Client: The target is a kinase from Acidobacteriota, possibly just one domain of it: MSVVKNRRQQIILAVGLPGSGKSTYFARRRIQPLSSDSLRQWLLDDAHNQDHQKEIFKALRYLLRMRLSLGRKNHYIDATNLTPKERRSYIRLAAKLNCDVQAIYFDVPPEICQKRNLGRKRQVPQYAMQKMREKLVPPSQAEGFIRIRVIK

My starting design is a 68-residue minibinder: MRPSRGSFAWLLATDDPDARAAARILRRMLRRRRRFSGRERRRLARLIREVAAHLGHSVEEFEAALRS

Folding the sequences together gives this model.
Amino acid sequence: MSVVKNRRQQIILAVGLPGSGKSTYFARRRIQPLSSDSLRQWLLDDAHNQDHQKEIFKALRYLLRMRLSLGRKNHYIDATNLTPKERRSYIRLAAKLNCDVQAIYFDVPPEICQKRNLGRKRQVPQYAMQKMREKLVPPSQAEGFIRIRVIK
Amino acid sequence: MRPSRGSFAWLLATDDPDARAAARILRRMLRRRRRFSGRERRRLARLIREVAAHLGHSVEEFEAALRS
């Protein structure tokens, strides 16, 4: 049962550092998000290949538009989404398509995220984790989200 | 110049650069599907069906164009 008496379709952005629990959240709910990492892995066999990053995000936006046109209600996006600038493309798309945008903010202390990352078989490099930590801006309603859910 | 209906070039003859990018990614994933887990193959099959429906193609026509 959806939370809101809103018949508008929902785009839900996951915001959080590596190690903040995004994957676990989706797995427990049997949610298959549109994921830039999955597309990059499938296309490049290398999540760090920057030569095709623009193409990956174009494909992700197209797949989102396609799912919206097929009438699906909820659309979860698992991409970087760390800054207002990165989130703005989805917010603009939602406005154009008369959809709502929500955020799920995985508000886990960066130290805990890094500890979890170090225990993984494939780790985000420490310098990349630090850059993401520095970039991360918590989502705010001023950006255009109708709801921000915080998970700690 | 008019690409043959059912070819990959025909799929790329759209004005939507995001659709072109998606087609290229799906073609590459389809070529690599034997490397995927069963879960990944099912997700790929679902994406192909959804994109075919969105573009107004049968799944068979769309897959043939991706492979061409």

How does it sit?

Consultant: The structures and binding outcomes here are all predictions, with no measured affinities behind them. Binder helix 2 lays A19, A21, A22 and I25 along the target helix bearing A59 and Y62. Binder M29, F36, R43 and L47 surround target W42, while binder D16, D18 and E50 form salt bridges with target arginines.

Client: What does the swap A19K do to the binder?

Consultant: Predicted affinity falls. The alanine rests against target Y62, and with lysine no reliable pose emerges. A long, charged side chain may be hard to fit in this setting.

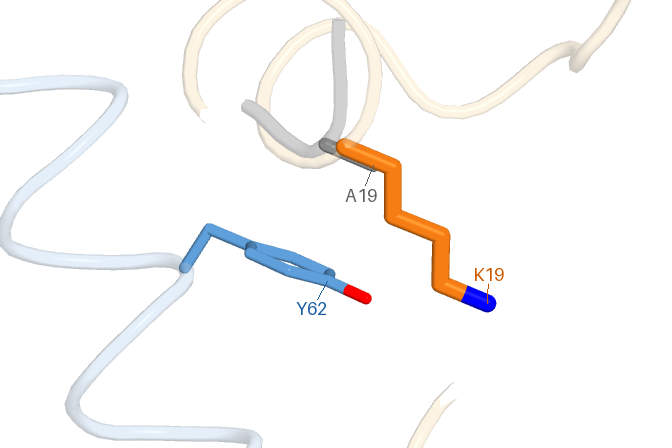
A19K overlaid on the earlier pose, with the old side chain gray, the new one orange and target Y62 blue. Here and below, any dashes link polar atoms that lie close in one sampled model; the text counts only contacts that most of the models share.

Client: And A19V?

Consultant: This mutant is predicted to bind worse, so the start remains the running best. Its placement is uncertain. Valine's branch may crowd target Y62, and it suits a helix less well than alanine.

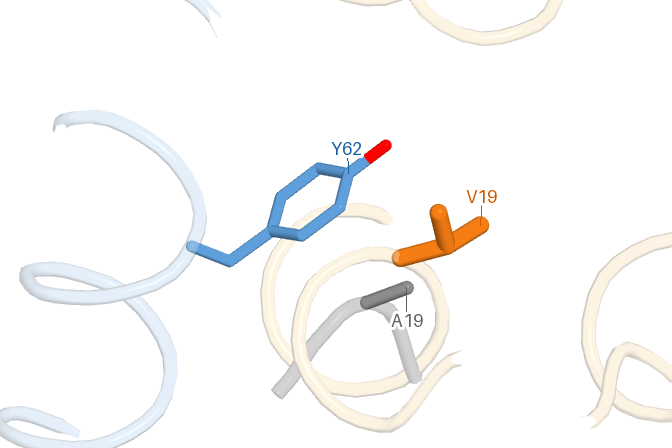
A19V beside target Y62, laid onto the earlier pose.

Client: What about F36L, in the loop after helix 2?

Consultant: It is predicted to bind better and becomes the running best. Leucine keeps the contact with target W42, and its smaller size may let the interface resettle. Binder A22 gains target L63, binder I25 trades target I56 for L39, and binder R28 hydrogen-bonds to the backbone of target W42, though binder R43 and L47 lose their packing there.

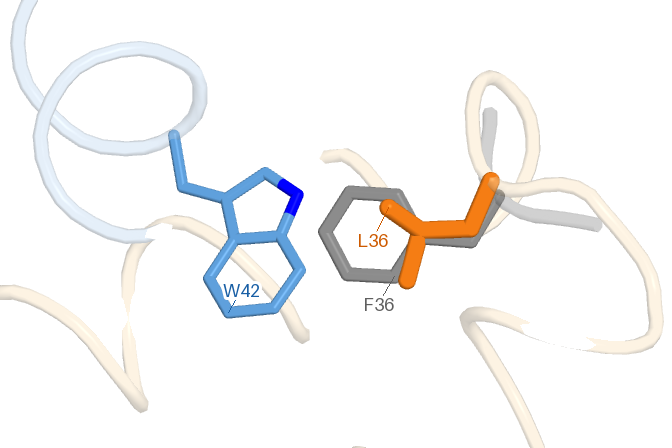
F36L next to target W42.

Client: How do L47F and L55F fare together in helix 3?

Consultant: Predicted affinity falls sharply. Binder L47 only grazes target M66, as binder L55 does target Y62, and the mutant has no dependable pose. The rings may lack room, but neither swap can be blamed alone.

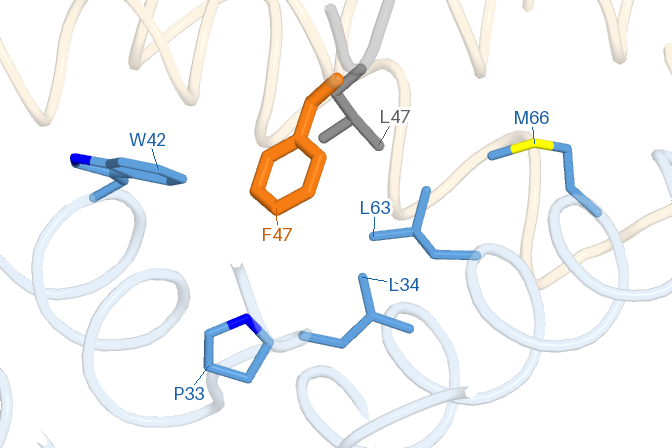
L47F on the earlier pose, near target W42, L63 and M66.

Client: And A19S with A22K?

Consultant: The pair is predicted to be very harmful. Both alanines touch target Y62, and binder A22 also meets target A59 and L63. Burying a lysine there could explain why no clear pose remains, though the serine may contribute.

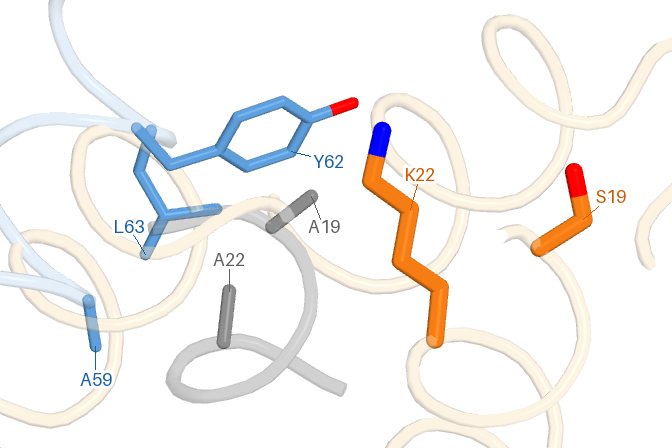
A19S and A22K on the earlier pose, with target A59, Y62 and L63.

Client: What does V51A do in helix 3?

Consultant: It is predicted to diminish binding greatly. Valine merely brushes target Y62, L63 and M66, so its contacts hardly explain the loss of a settled pose. It may support the binder's own fold.

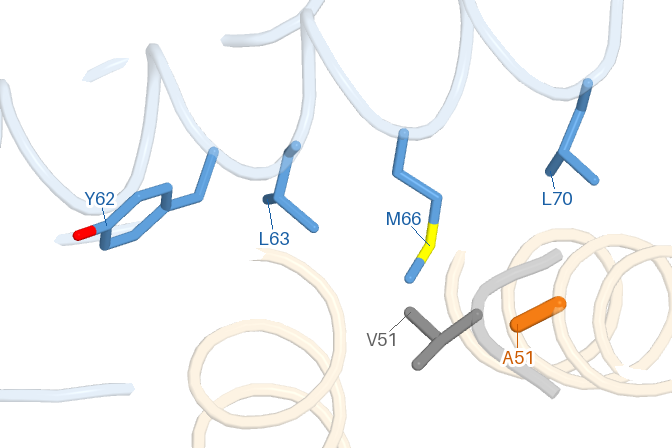
V51A with target Y62, L63, M66 and L70.

Client: How about L55Y?

Consultant: That mutant is far inferior by the score. Leucine just reaches target Y62, and with tyrosine the binder cannot be placed reliably. As in the mutant containing L55F, an aromatic ring may be too bulky.

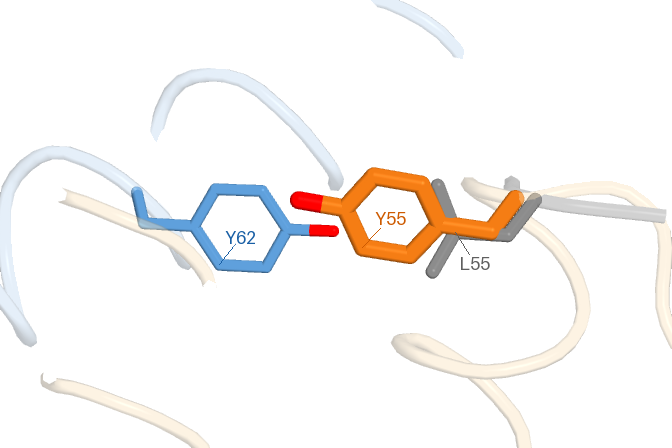
L55Y near target Y62, overlaid on the earlier pose.

Client: And R43H, also in helix 3?

Consultant: Predicted affinity rises, and the swap joins F36L in the running best. Arginine scarcely meets target Q32, whereas histidine lies against both target Q32 and W42. A compact ring seems to fit here, although binder A22 loses target L63.

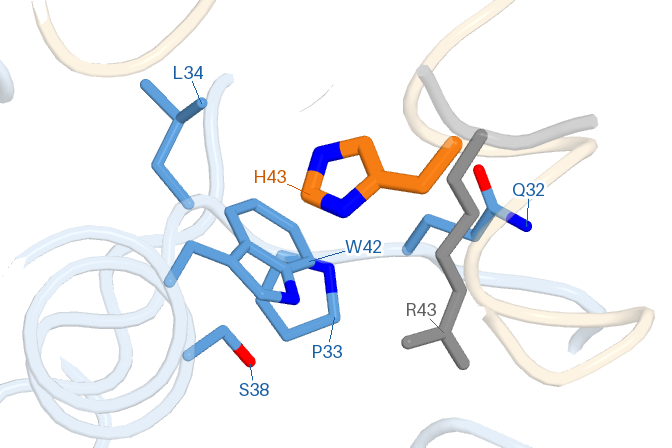
R43H among target Q32, P33, L34, S38 and W42.

Client: What happens with A21E and I25G in helix 2?

Consultant: The mutant is predicted to bind much worse, with no trustworthy pose. Binder A21 sits against target E55, K58 and A59, and binder I25 against target L39, L43 and A59. Glutamate may be repelled by target E55, while glycine removes hydrophobic packing and can loosen a helix. Their effects cannot be separated.

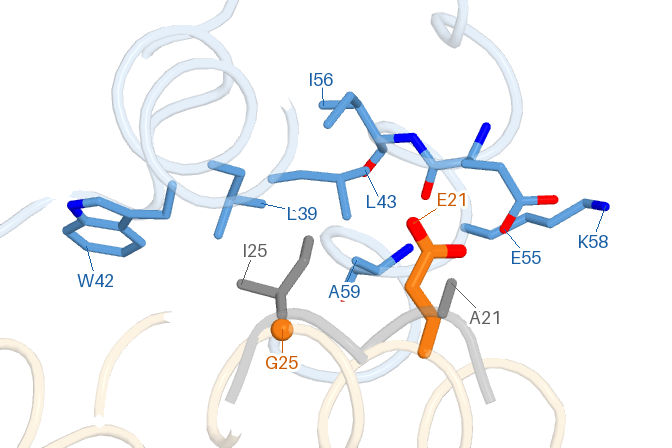
A21E and I25G on the earlier pose, facing target L39, L43, E55, K58 and A59.

Client: What about L44F, in helix 3?

Consultant: It is predicted to be helpful and is carried forward. Neither side chain has a steady target contact in this comparison, so the contacts don't explain the gain. Better packing within the binder is one possibility.

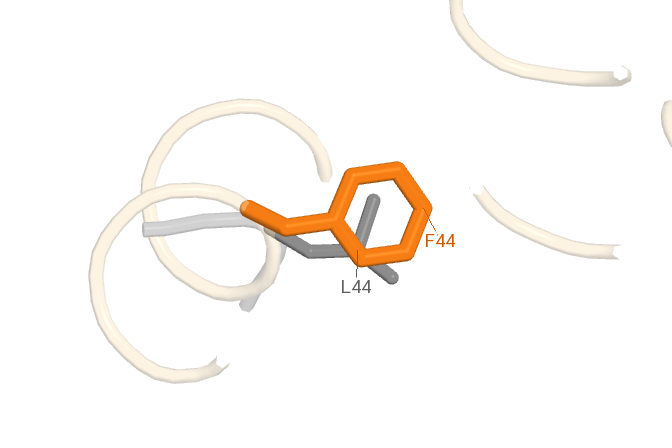
L44F, with no target residue close enough to draw.

Client: And M29P?

Consultant: Predicted affinity falls steeply. Methionine lies against target W42, while the proline mutant finds no convincing pose. Proline lacks the backbone hydrogen a helix needs, so it probably distorts helix 2.

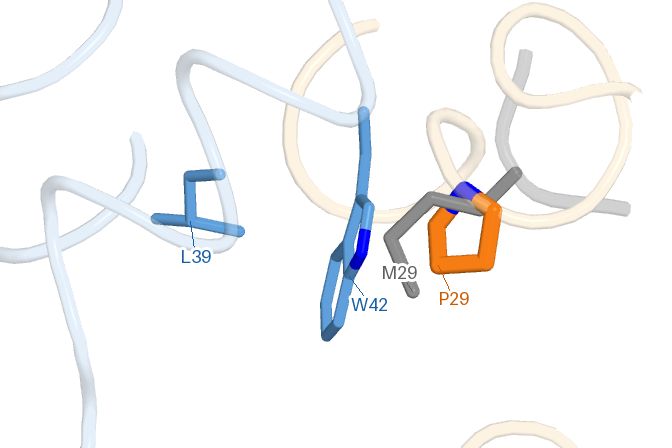
M29P laid onto the earlier pose, by target L39 and W42.

Client: How does A19Q compare with the running best?

Consultant: It is far inferior by the score. Alanine's contact with target Y62 gives way to an uncertain pose, suggesting that this version of the binder also struggles with a larger residue there.

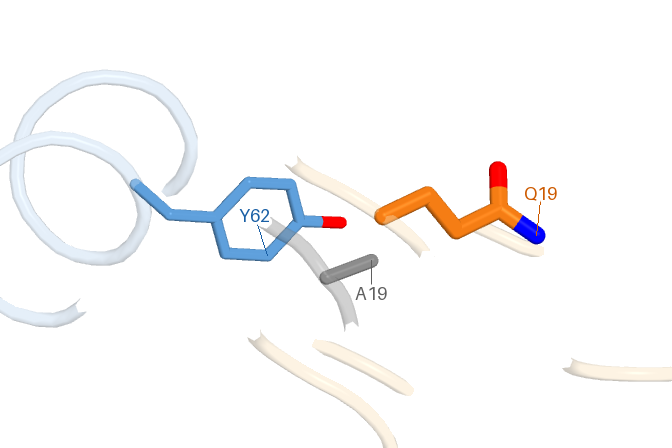
A19Q beside target Y62.

Client: What about R42F, in helix 3?

Consultant: It is predicted to be harmless but no real help, so it is not kept. Phenylalanine turns a glancing touch on target Q32 into packing, and binder R32 picks up target D45. These added contacts apparently count for little.

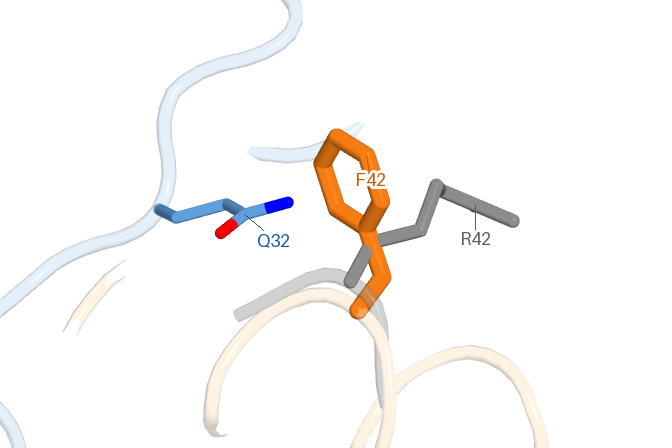
R42F next to target Q32.

Client: And A23I with M29I, both in helix 2?

Consultant: Together they are predicted to boost binding, and both enter the running best. Binder I29 keeps methionine's contact with target W42 and adds target L43, and binder F44 now reaches target W42 too. Binder A21 loses target A59, and salt bridges from binder D18 and R24 to target R65 and E55, respectively, disappear. Closer hydrophobic packing may outweigh those losses. Position 23 has no steady target contact before or after, but may share the credit.

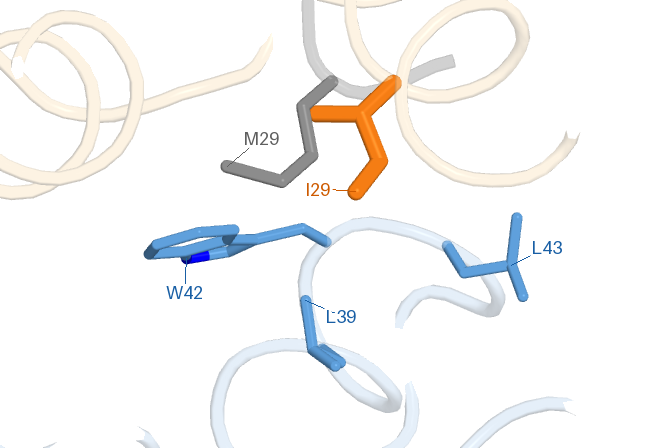
M29I with target L39, W42 and L43.

Client: What does A19K do on this running best?

Consultant: Here it is predicted to bind better, and it is kept. Lysine rests on target Y62 as alanine does, plausibly through its hydrocarbon stem. Binder E40 gains a hydrogen bond to target Q41, although binder R46 comes near the like-charged target R67. The same swap is predicted to be harmful in the starting design, so the intervening swaps may have changed how the helix sits.

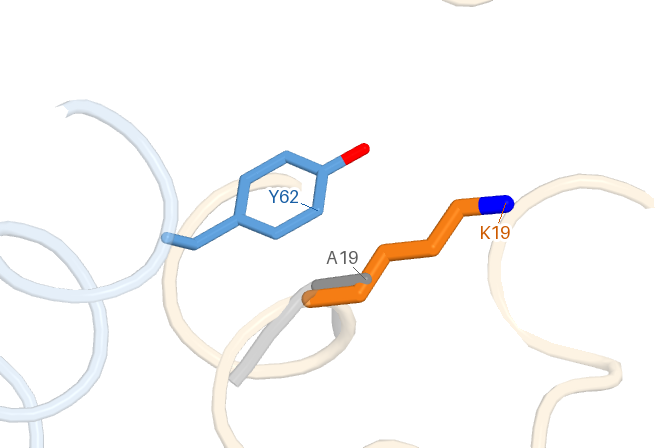
A19K alongside target Y62.

Client: How about D18E, in helix 2?

Consultant: Predicted affinity falls a long way. Aspartate nestles against target K58, R61 and Y62 and forms a salt bridge with that arginine. Glutamate keeps the charge yet yields no reliable pose, which suggests that length matters.

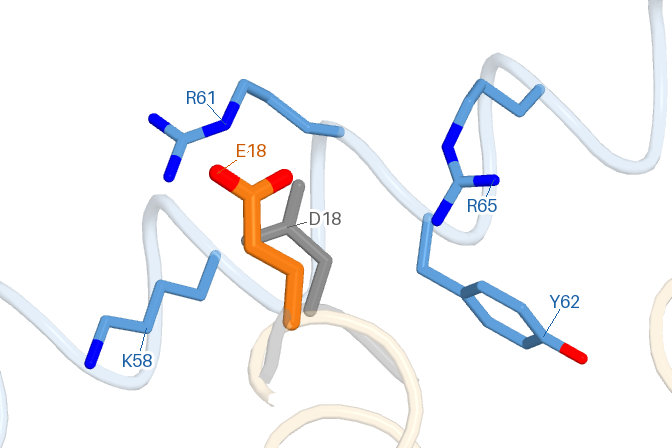
D18E on the earlier pose, among target K58, R61, Y62 and R65.

Client: And A21G?

Consultant: It is predicted to be very harmful, leaving the pose unresolved. Alanine's methyl group touches target E55 and K58. Glycine removes that group and probably weakens the helix as well.

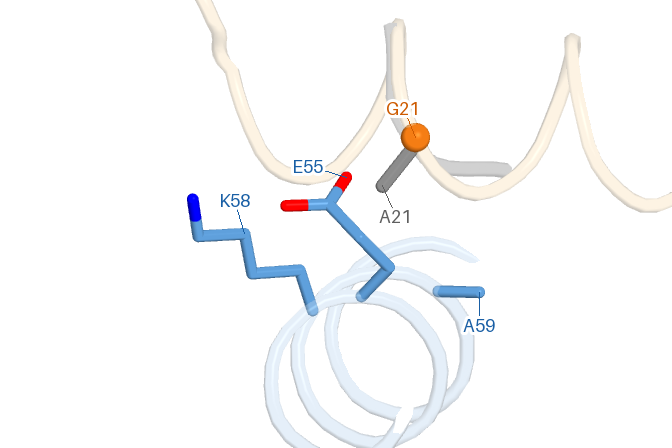
A21G overlaid on the earlier pose, near target E55, K58 and A59.

Client: What does E50L do in helix 3?

Consultant: Predicted affinity is about unchanged, and the running best keeps glutamate. Leucine gives up the salt bridges to target R67 and R72, retains packing against target R67 and L70, and adds target L63 and M66. Binder L47 and V51 gain target L63 and Y62, respectively, while binder R32 loses target L44. Hydrophobic contact seems to compensate for the charge pairing.

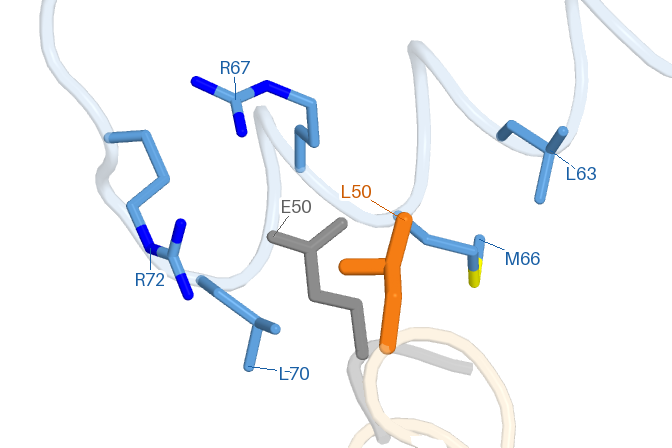
E50L with target L63, M66, R67, L70 and R72.

Client: And D18N with V51R?

Consultant: This mutant is predicted to bind far worse, with no clear placement. Asparagine cannot form aspartate's salt bridge to target R61, and arginine puts bulk and charge where valine skims target Y62, L63 and M66. Either swap could be responsible.

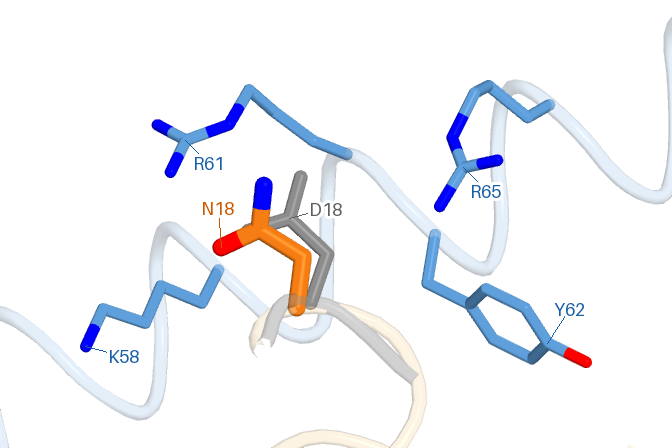
D18N laid onto the earlier pose, with target K58, R61, Y62 and R65.

Client: Which design is best overall?

Consultant: The one carrying A19K, A23I, M29I, F36L, R43H and L44F. It is predicted to bind far better than the start, with a confidently modelled interface: MRPSRGSFAWLLATDDPDKRAAIRILRRILRRRRRLSGRERRHFARLIREVAAHLGHSVEEFEAALRS

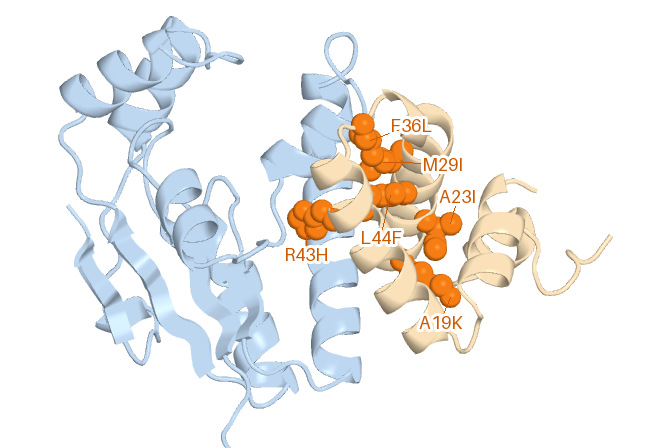
The final complex, with the target pale blue, the binder pale orange and side chains that differ from the start as orange spheres.

Client: So what does this target want from a binder?

Consultant: The predictions favor hydrophobic and ring-shaped side chains around target W42 and L43, supplied by binder I25, I29, L36, H43, F44 and L47. Against the target helix bearing Y62, they favor alanine at binder positions 21 and 22. Lysine at 19 is favored only with the other kept swaps in place.

Acidic residues meet the target's arginines: binder D16 pairs with target R65, and binder D18 with target R61, where the short aspartate is preferred. Binder position 50 accepts either glutamate or leucine.

The predictions argue against proline at binder position 29, glycine at 21, tyrosine at 55 and shrinking V51. Even residues that hardly touch the target can be costly to change.